The target is the ribonuclease P protein component from Synechococcales.

Target sequence: MVLPASMRLRGHRCFDHLHRRGKRYYGTWMVLRKAPSNAKLLRRDIHGLLTQTQPHSCRIAVVISGKVHKRAVVRNRLRRLLHDHLRLRFEARSTHSDVWLLISLRPGADADEANLLEECDRLLEEAGLQP

Starting nanobody, numbered sequentially rather than by an antibody scheme: EVQLVESGGGLVQPGRSLTLSCAASGFTFPPLRMGWYRQAPGKQRELVAAIVLEYINEADSVKGRFTISRDNAKNSIYLQMNSLRPEDTALYYCAINVRLPGGGYGGRGYRYWGQGTQVTVSS

Computed backbone of the complex, before any changes:
């Protein structure tokens, strides 16, 4: 269960944009950053066309540093958990396609997966991205 | 049993102020998250402002006009609303998330809502 390519936010320019200009929503175990999409920051192929698929929903990146947990198996489990949760929440609807999201986990996020997902939903709600 | 009781709503003229209060009981304060939400007729419920740790999340539409605060000694949460506008008319809800015993492993924080207090801003 993975986040489909059409829902993935990729590229250092997009991440830098969210870090610098994104509105931040703080949680105990994560920070959500939200910004309007900006096609000028998207990667293009050799013909000048965008290399990313047309969005059916918002584009999302989940960032999990070694400070959250040293073991890659734990970080990958958290990433899959969040990706599956986000896919199920957004995949069925072509809403919020004009929005980019960056979710950065904080240390301690691995302690309680149910509370992590609950907080994710609360931050999405606060950002106006609820079902 | 967790209980939230809102008060302070009413009918006011544009440009005036109100203070909403939320008395909370039935849990160990502070909660994981506490906040104010509002819902106008026919619209989705939206964030007004929430406190998480030392941080405040707030809607852009209320920034600079509304201030959320808490008083741990009184187990109370407040929303100071200044410069009220007709578009602020809504039912205002207090909400908290608490961690119950056993919630640290495999358990969940619980979300609790008050019954709401009506704020009406009209001339």
């Amino acid at each position: 269960m993975v986040l489909p390519a059409s829902m993935r936010l990729r590229g250092h320019r997009c991440f830098d944009h969210l870090h610098r200009r994104g509105k931040r929503y703080y949680g105990t175990w994560m920070v959500l950053r939200k910004a309007p999409s900006n096609a000028k920051l998207l990667r293009r192929d050799i013909h000048g066309l965008l290399t990313q698929t047309q969005p059916h929903s918002c584009r999302i990146a989940v960032v999990i540093s070694g400070k959250v947990h040293k073991r890659a198996v734990v970080r990958n489990r958290l990433r899959r958990l969040l990706h599956d949760h986000l896919r199920l929440r957004f995949e069925a609807r072509s809403t919020h396609s004009d929005v980019w999201l960056l979710i950065s986990l904080r240390p301690g996020a691995d302690a309680d997966e149910a509370n992590l997902l609950e907080e994710c939903d609360r931050l999405l709600e606060e950002a106006g991205l609820q079902p | 049993e967790v209980q939230l009781v809102e008060s302070g709503g009413g009918l006011v003229q544009p440009g005036r102020s109100l203070t909403l209060s939320c008395a909370a009981s039935g849990f160990t304060f502070p909660p994981l998250r506490m906040g104010w939400y509002r819902q106008a007729p026919g619209k989705q419920r939206e964030l007004v402002a929430a406190i998480v740790l030392e941080y405040i999340n707030e809607a852009d539409s209320v920034k600079g006009r509304f201030t959320i605060s808490r008083d741990n000694a009184k187990n109370s949460i407040y929303l100071q609303m200044n410069s009220l506008r007709p578009e602020d008319t809504a039912l205002y809800y207090c909400a908290i998330n608490v961690r119950l015993p056993g919630g640290g492993y495999g358990g969940r924080g619980y979300r609790y809502w008050g019954q709401g207090t009506q704020v009406t801003v009209s001339s």

All structures here are modelled, and every binding effect is a prediction drawn from them, not a measurement.

The binder's Asn57, in CDR2, rests against target Tyr25 and Tyr26 and hydrogen-bonds to Glu126 and the Tyr26 backbone. Its Gly107, in CDR3, makes a backbone hydrogen bond to target Asn115. Would a variant with Asn57Leu and Gly107Arg bind more weakly than the starting design, or more strongly?

Far more weakly, the prediction says. No reliable bound arrangement emerges, and this variant cannot separate the two replacements. The starting design remains the reference, the best design so far and the one on which each variant is built.

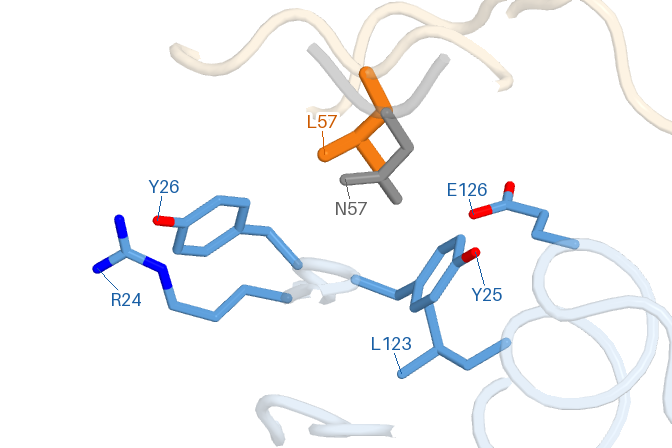
Asn57Leu is overlaid on the reference pose, with the old side chain gray, the new one orange, and target Tyr25, Tyr26 and Glu126 blue. The close-ups each come from a single predicted structure, whose polar contacts are dashed; the text goes by what most predictions agree on, which may be fewer bonds.

Weaker or stronger: the binder with Leu53Glu, which replaces a CDR2 leucine lying against Thr28 in a target loop?

Stronger, as modelled. Glu53 keeps the Thr28 contact and adds a salt bridge to target Arg106. A side chain with a polar end may suit these polar neighbours better than leucine does, whether or not the charge itself matters. This variant becomes the reference.

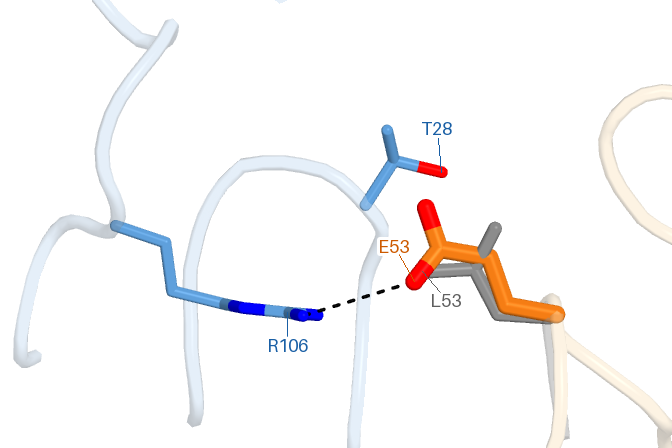
Leu53Glu is shown beside target Thr28 and Arg106.

Does Asn57Leu alone hurt or help, given that the binder's asparagine touches target Tyr25 and hydrogen-bonds to Glu126 and the Tyr26 backbone?

It hurts predicted binding badly, leaving no dependable model of the complex. Leucine is close to asparagine in size, but its side chain cannot form hydrogen bonds. It probably leaves polar groups on the target's strand and helix without a partner.

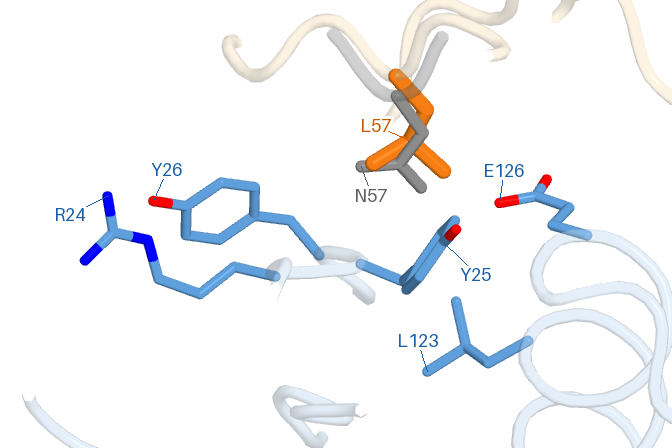
Asn57Leu is laid onto the reference pose near target Tyr25, Tyr26 and Glu126.

The binder's Tyr55, also in CDR2, leans on target Tyr26. Is Tyr55Ile deleterious to binding?

Yes, it is predicted to be severely deleterious, and the binder's placement becomes uncertain. A short, branched isoleucine likely cannot reproduce the broad contact that one aromatic ring offers another.

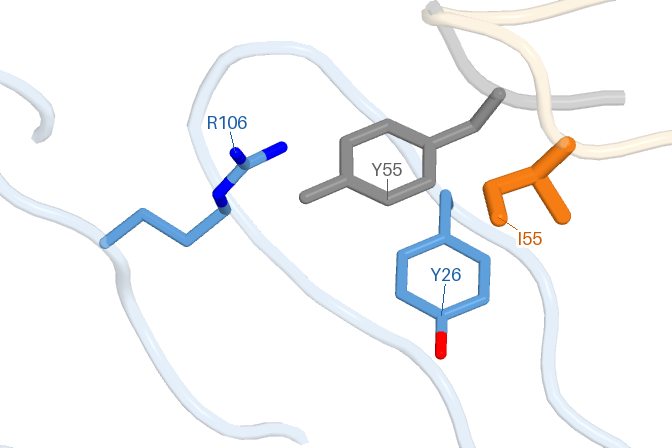
Tyr55Ile appears with target Tyr26 and Arg106.

In CDR1, the binder's Arg33 forms salt bridges with target Glu119 and Glu126, while its Glu53 touches target Thr28 and pairs with Arg106. If the binder carried Arg33Pro and Glu53Leu, would binding get stronger?

No, it is expected to weaken greatly instead, with no trustworthy pose to inspect. Glu53Leu undoes an earlier gain, and proline may distort CDR1 by restricting its backbone, but their shares of the loss are unknown.

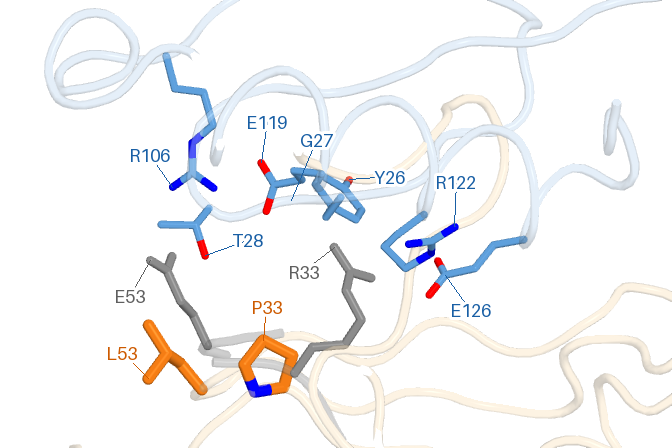
Arg33Pro and Glu53Leu are overlaid on the reference pose among target Thr28, Arg106, Glu119, Arg122 and Glu126.

The binder's Asn57 hydrogen-bonds to target Tyr26 and Glu126, whereas its Tyr105, in CDR3, only grazes target Asn115. How does predicted affinity change with Asn57Leu and Tyr105Met together?

Predicted affinity falls steeply, and no convincing complex forms. Asn57Leu does similar damage alone, so it is the likely cause, and the methionine does not rescue it.

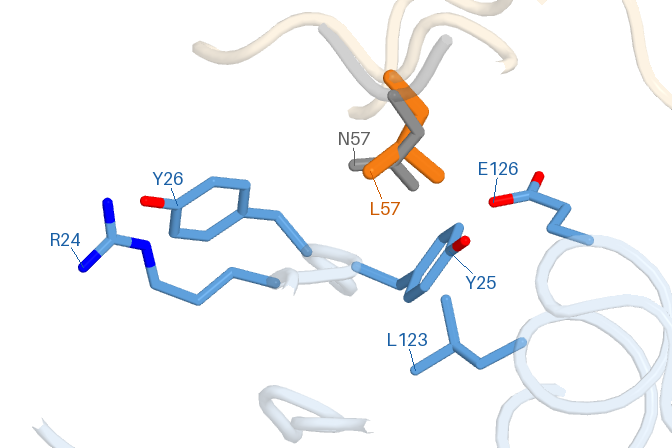
Asn57Leu is superimposed on the reference pose with target Tyr25, Tyr26, Leu123 and Glu126.

Would Tyr105His, changing only the binder residue that brushes target Asn115, give weaker binding than the reference, or stronger?

Probably neither; the two are predicted to be roughly equal. His105 makes no lasting contact with the target, which suggests that the tyrosine contributes little. The reference keeps Tyr105.

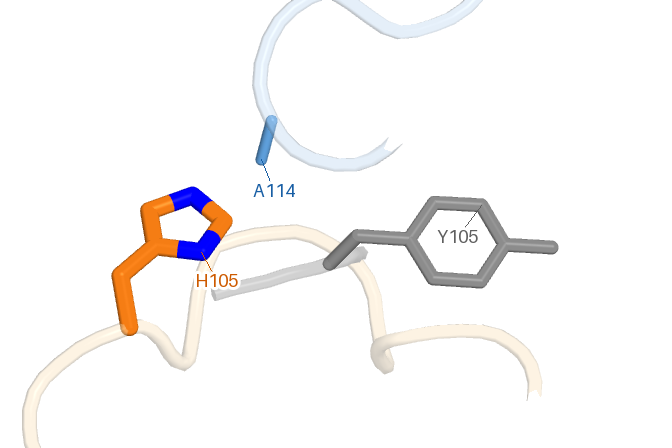
Tyr105His is shown near target Ala114, with the earlier binder laid onto the variant's pose.

The binder's Asn97, in CDR3, only just reaches Glu118 and Arg122 on the target's helix. Weaker or stronger: the binder with Asn97Lys?

Much weaker, by prediction. Lys97 gains a salt bridge to target Glu118, but other contacts shift. Target Glu125 now pairs with binder Arg45 instead of binder Arg111, and Arg45 sits close to the like-charged target Arg122. Accommodating the longer, charged side chain may cost more than its bridge returns.

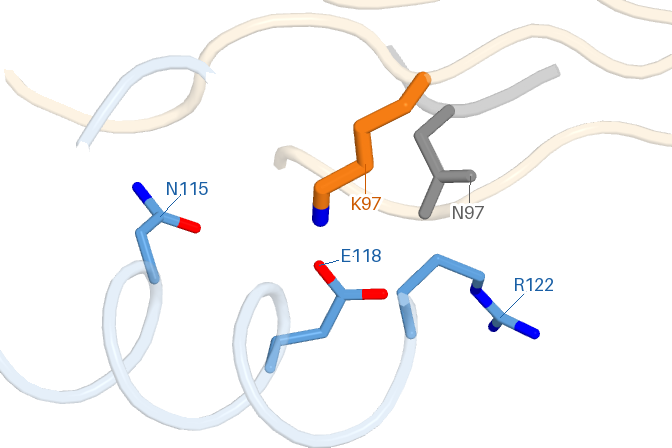
Asn97Lys is drawn with target Asn115, Glu118 and Arg122.

Does Tyr105Arg, which puts a positive charge where the binder's tyrosine skims target Asn115, hurt or help?

Neither, as computed. Like histidine, arginine finds no steady partner on the target, so this position probably lies outside the working interface. The reference is unchanged.

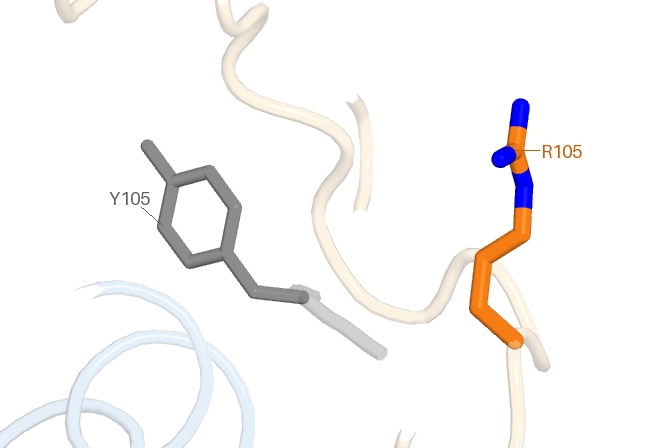
Tyr105Arg is shown with the earlier binder laid onto the variant's pose and no target residue close enough to draw.

The binder's Arg108, in CDR3, has only a glancing contact with target Glu118. Is Arg108Tyr deleterious?

Yes, predicted binding is weaker. Yet Tyr108 settles against target Trp29, Glu118 and Glu119 and hydrogen-bonds to Glu119, so the contacts do not explain the loss. One possibility is that this acidic patch favors a positive charge over a ring that shields it from water.

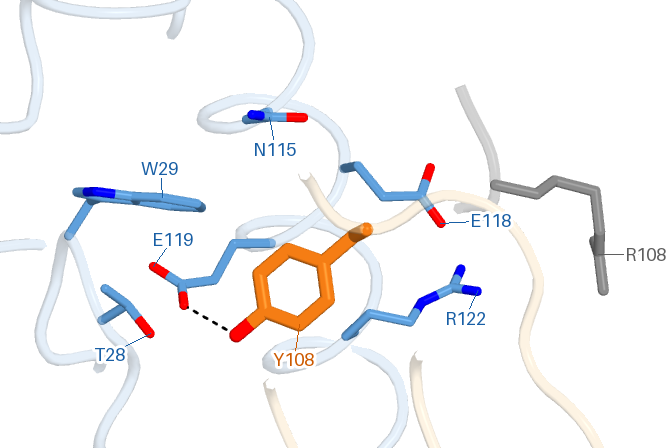
Arg108Tyr appears among target Trp29, Glu118 and Glu119, with the earlier binder laid onto the variant's pose.

If the binder carried Arg33Ala, replacing the arginine that pairs with target Glu119 and Glu126, would binding get stronger?

Yes, it is predicted to get stronger. Ala33 sits against target Arg122, and elsewhere binder Arg99 gains a salt bridge to target Asp112. A bulky positive side chain near Arg122 may cost more than its salt bridges are worth. This variant, with Ala33 and Glu53, becomes the reference.

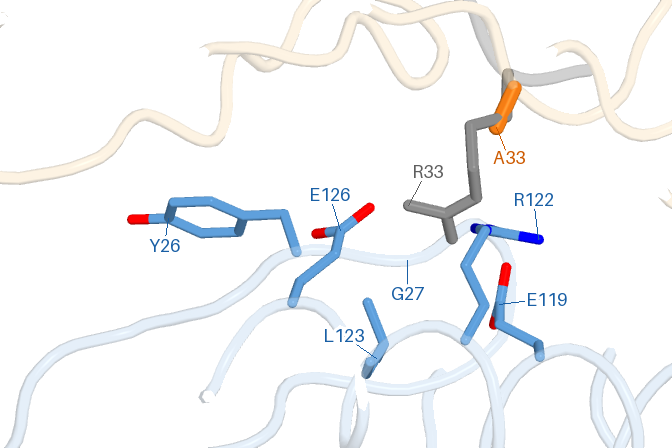
Arg33Ala is shown with target Glu119, Arg122 and Glu126.

The binder's Ala33 now rests on target Arg122, and its Gly109, in CDR3, lightly touches target Asn115 and Glu118. What happens to predicted affinity with Ala33Gln and Gly109Ala?

Predicted affinity rises. Gln33 keeps the Arg122 contact and hydrogen-bonds to target Glu126, while the Ala109 backbone bonds to target Asn115. Binder Arg108 gains a salt bridge to target Glu118, although the bridges from binder Arg99 and Arg111 to target Asp112 and Glu125 disappear. Glutamine may supply polar reach without a positive charge, and alanine may steady the loop, but neither can be credited alone. Both pass into the new reference.

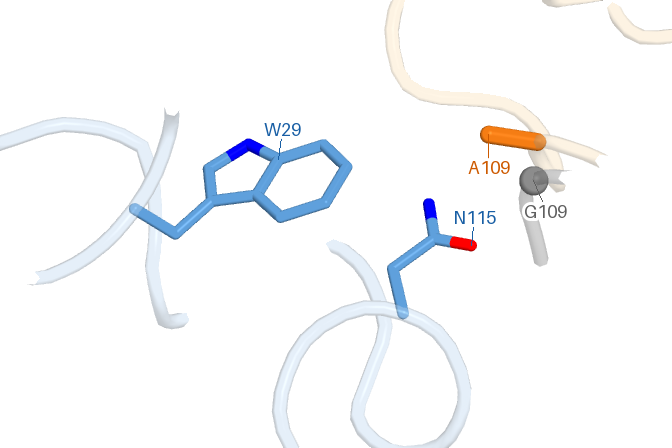
Gly109Ala is drawn beside target Trp29 and Asn115, with the earlier binder laid onto the variant's pose.

In CDR2, the binder's Glu53 pairs with target Arg106, and its Glu58 makes a backbone hydrogen bond to target Lys23. Would a variant with Glu53Tyr and Glu58Trp bind more weakly than the reference, or more strongly?

Most likely neither; modelled binding is about equal. Tyr53 lies against target Thr28 and Arg106, perhaps making up for the lost salt bridge, and Trp58 retains the backbone bond. Neither replacement is carried forward.

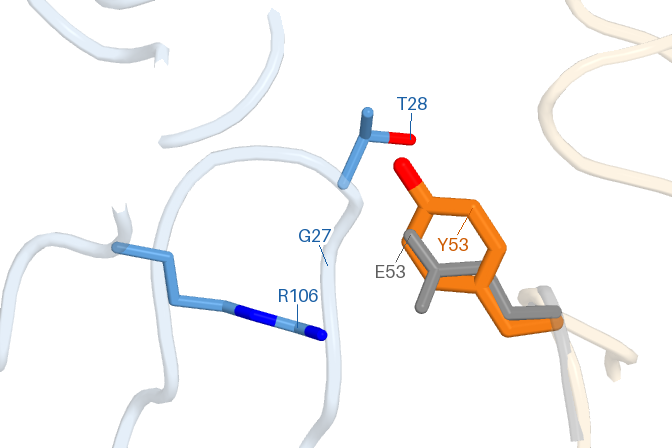
Glu53Tyr appears with target Gly27, Thr28 and Arg106.

Weaker or stronger: the binder with Glu53Arg, which reverses the charge of the residue paired with target Arg106?

Neither, in the prediction. Arg53 sits near the like charge of Arg106, and binder Arg108 loses its bridge to target Glu118, so the contacts alone would suggest a loss. The salt bridge at position 53 thus seems dispensable, perhaps because water screens charges there. The reference keeps Glu53.

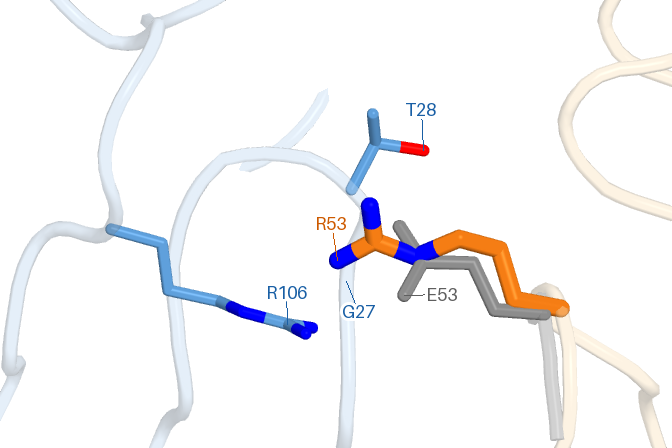
Glu53Arg is shown beside target Gly27, Thr28 and Arg106.

The binder's Asn57 nestles against target Tyr25 and Tyr26, bonding to Glu126 and the Tyr26 backbone. Does Asn57Arg hurt or help?

It hurts heavily in the model, which cannot place the binder with confidence. Arginine can donate hydrogen bonds but is probably too long for this site. Together with the leucine result, this suggests that both size and polarity matter here.

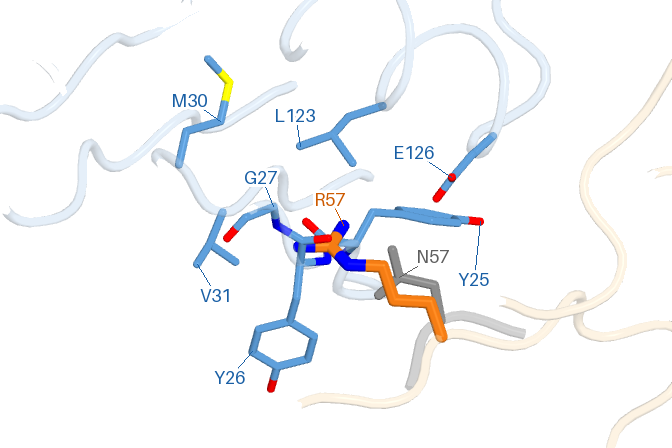
Asn57Arg is overlaid on the reference pose among target Tyr25, Tyr26, Leu123 and Glu126.

Is Glu58Arg, at the binder position whose backbone bonds to target Lys23, deleterious?

No, it is predicted to be neutral. Arg58 keeps the same bond, as tryptophan does, presumably because a backbone contact depends little on the side chain. The reference keeps Glu58.

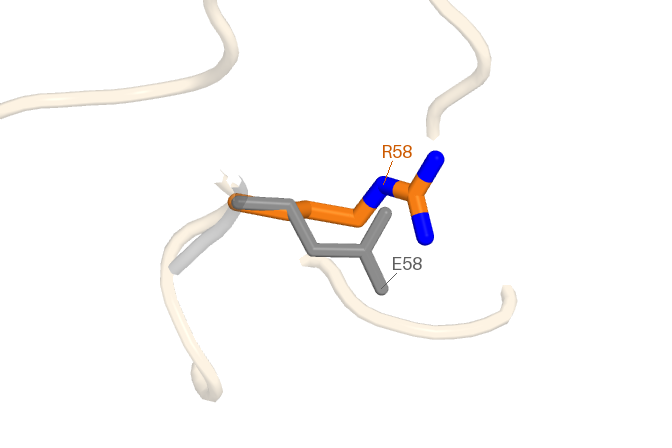
Glu58Arg is shown with no target residue near enough to draw.

Which design ranks best overall?

It is the reference carrying Arg33Gln, Leu53Glu and Gly109Ala relative to the start. Its predicted binding is far better than the starting design's, and its interface is modelled with confidence.

Its sequence: EVQLVESGGGLVQPGRSLTLSCAASGFTFPPLQMGWYRQAPGKQRELVAAIVEEYINEADSVKGRFTISRDNAKNSIYLQMNSLRPEDTALYYCAINVRLPGGGYGGRAYRYWGQGTQVTVSS

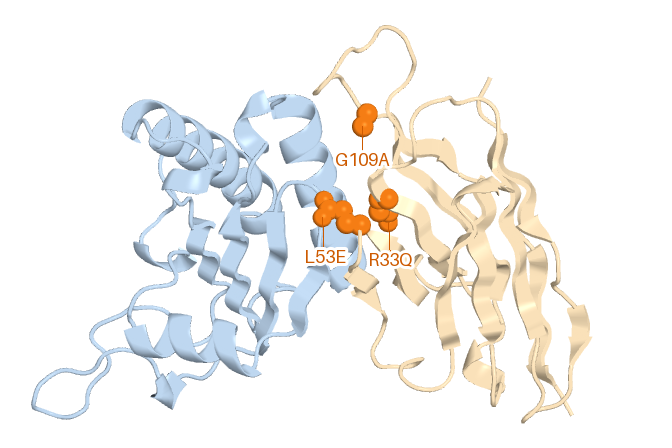
The whole final complex shows the target in pale blue, the binder in pale orange and the side chains that differ from the start as orange spheres.

What does this target want from a binder?

Above all, the predictions favor a CDR2 that fits the target strand at Tyr25 and Tyr26. That means an aromatic ring at binder position 55 and a compact, hydrogen-bonding asparagine at 57, which links that strand to target Glu126. The binder's framework adds contacts that no replacement tests: Tyr37 and Leu47 with target Glu126, Arg45 with target Glu125, and Asp60 with target Lys23.

Along the target's helix, they favor an uncharged binder residue at 33, either alanine or, better, glutamine combined with Ala109. They also favor keeping binder Asn97 and Arg108, with the CDR3 backbone bonded to target Asn115. Binder position 53 does better with glutamate than leucine but accepts other polar-ended side chains, and positions 58 and 105 appear tolerant.

They disfavor leucine or arginine at 57, isoleucine at 55, lysine at 97, tyrosine at 108, and proline at 33 combined with leucine at 53. On this target, an extra salt bridge or a larger contact does not by itself mean better predicted binding.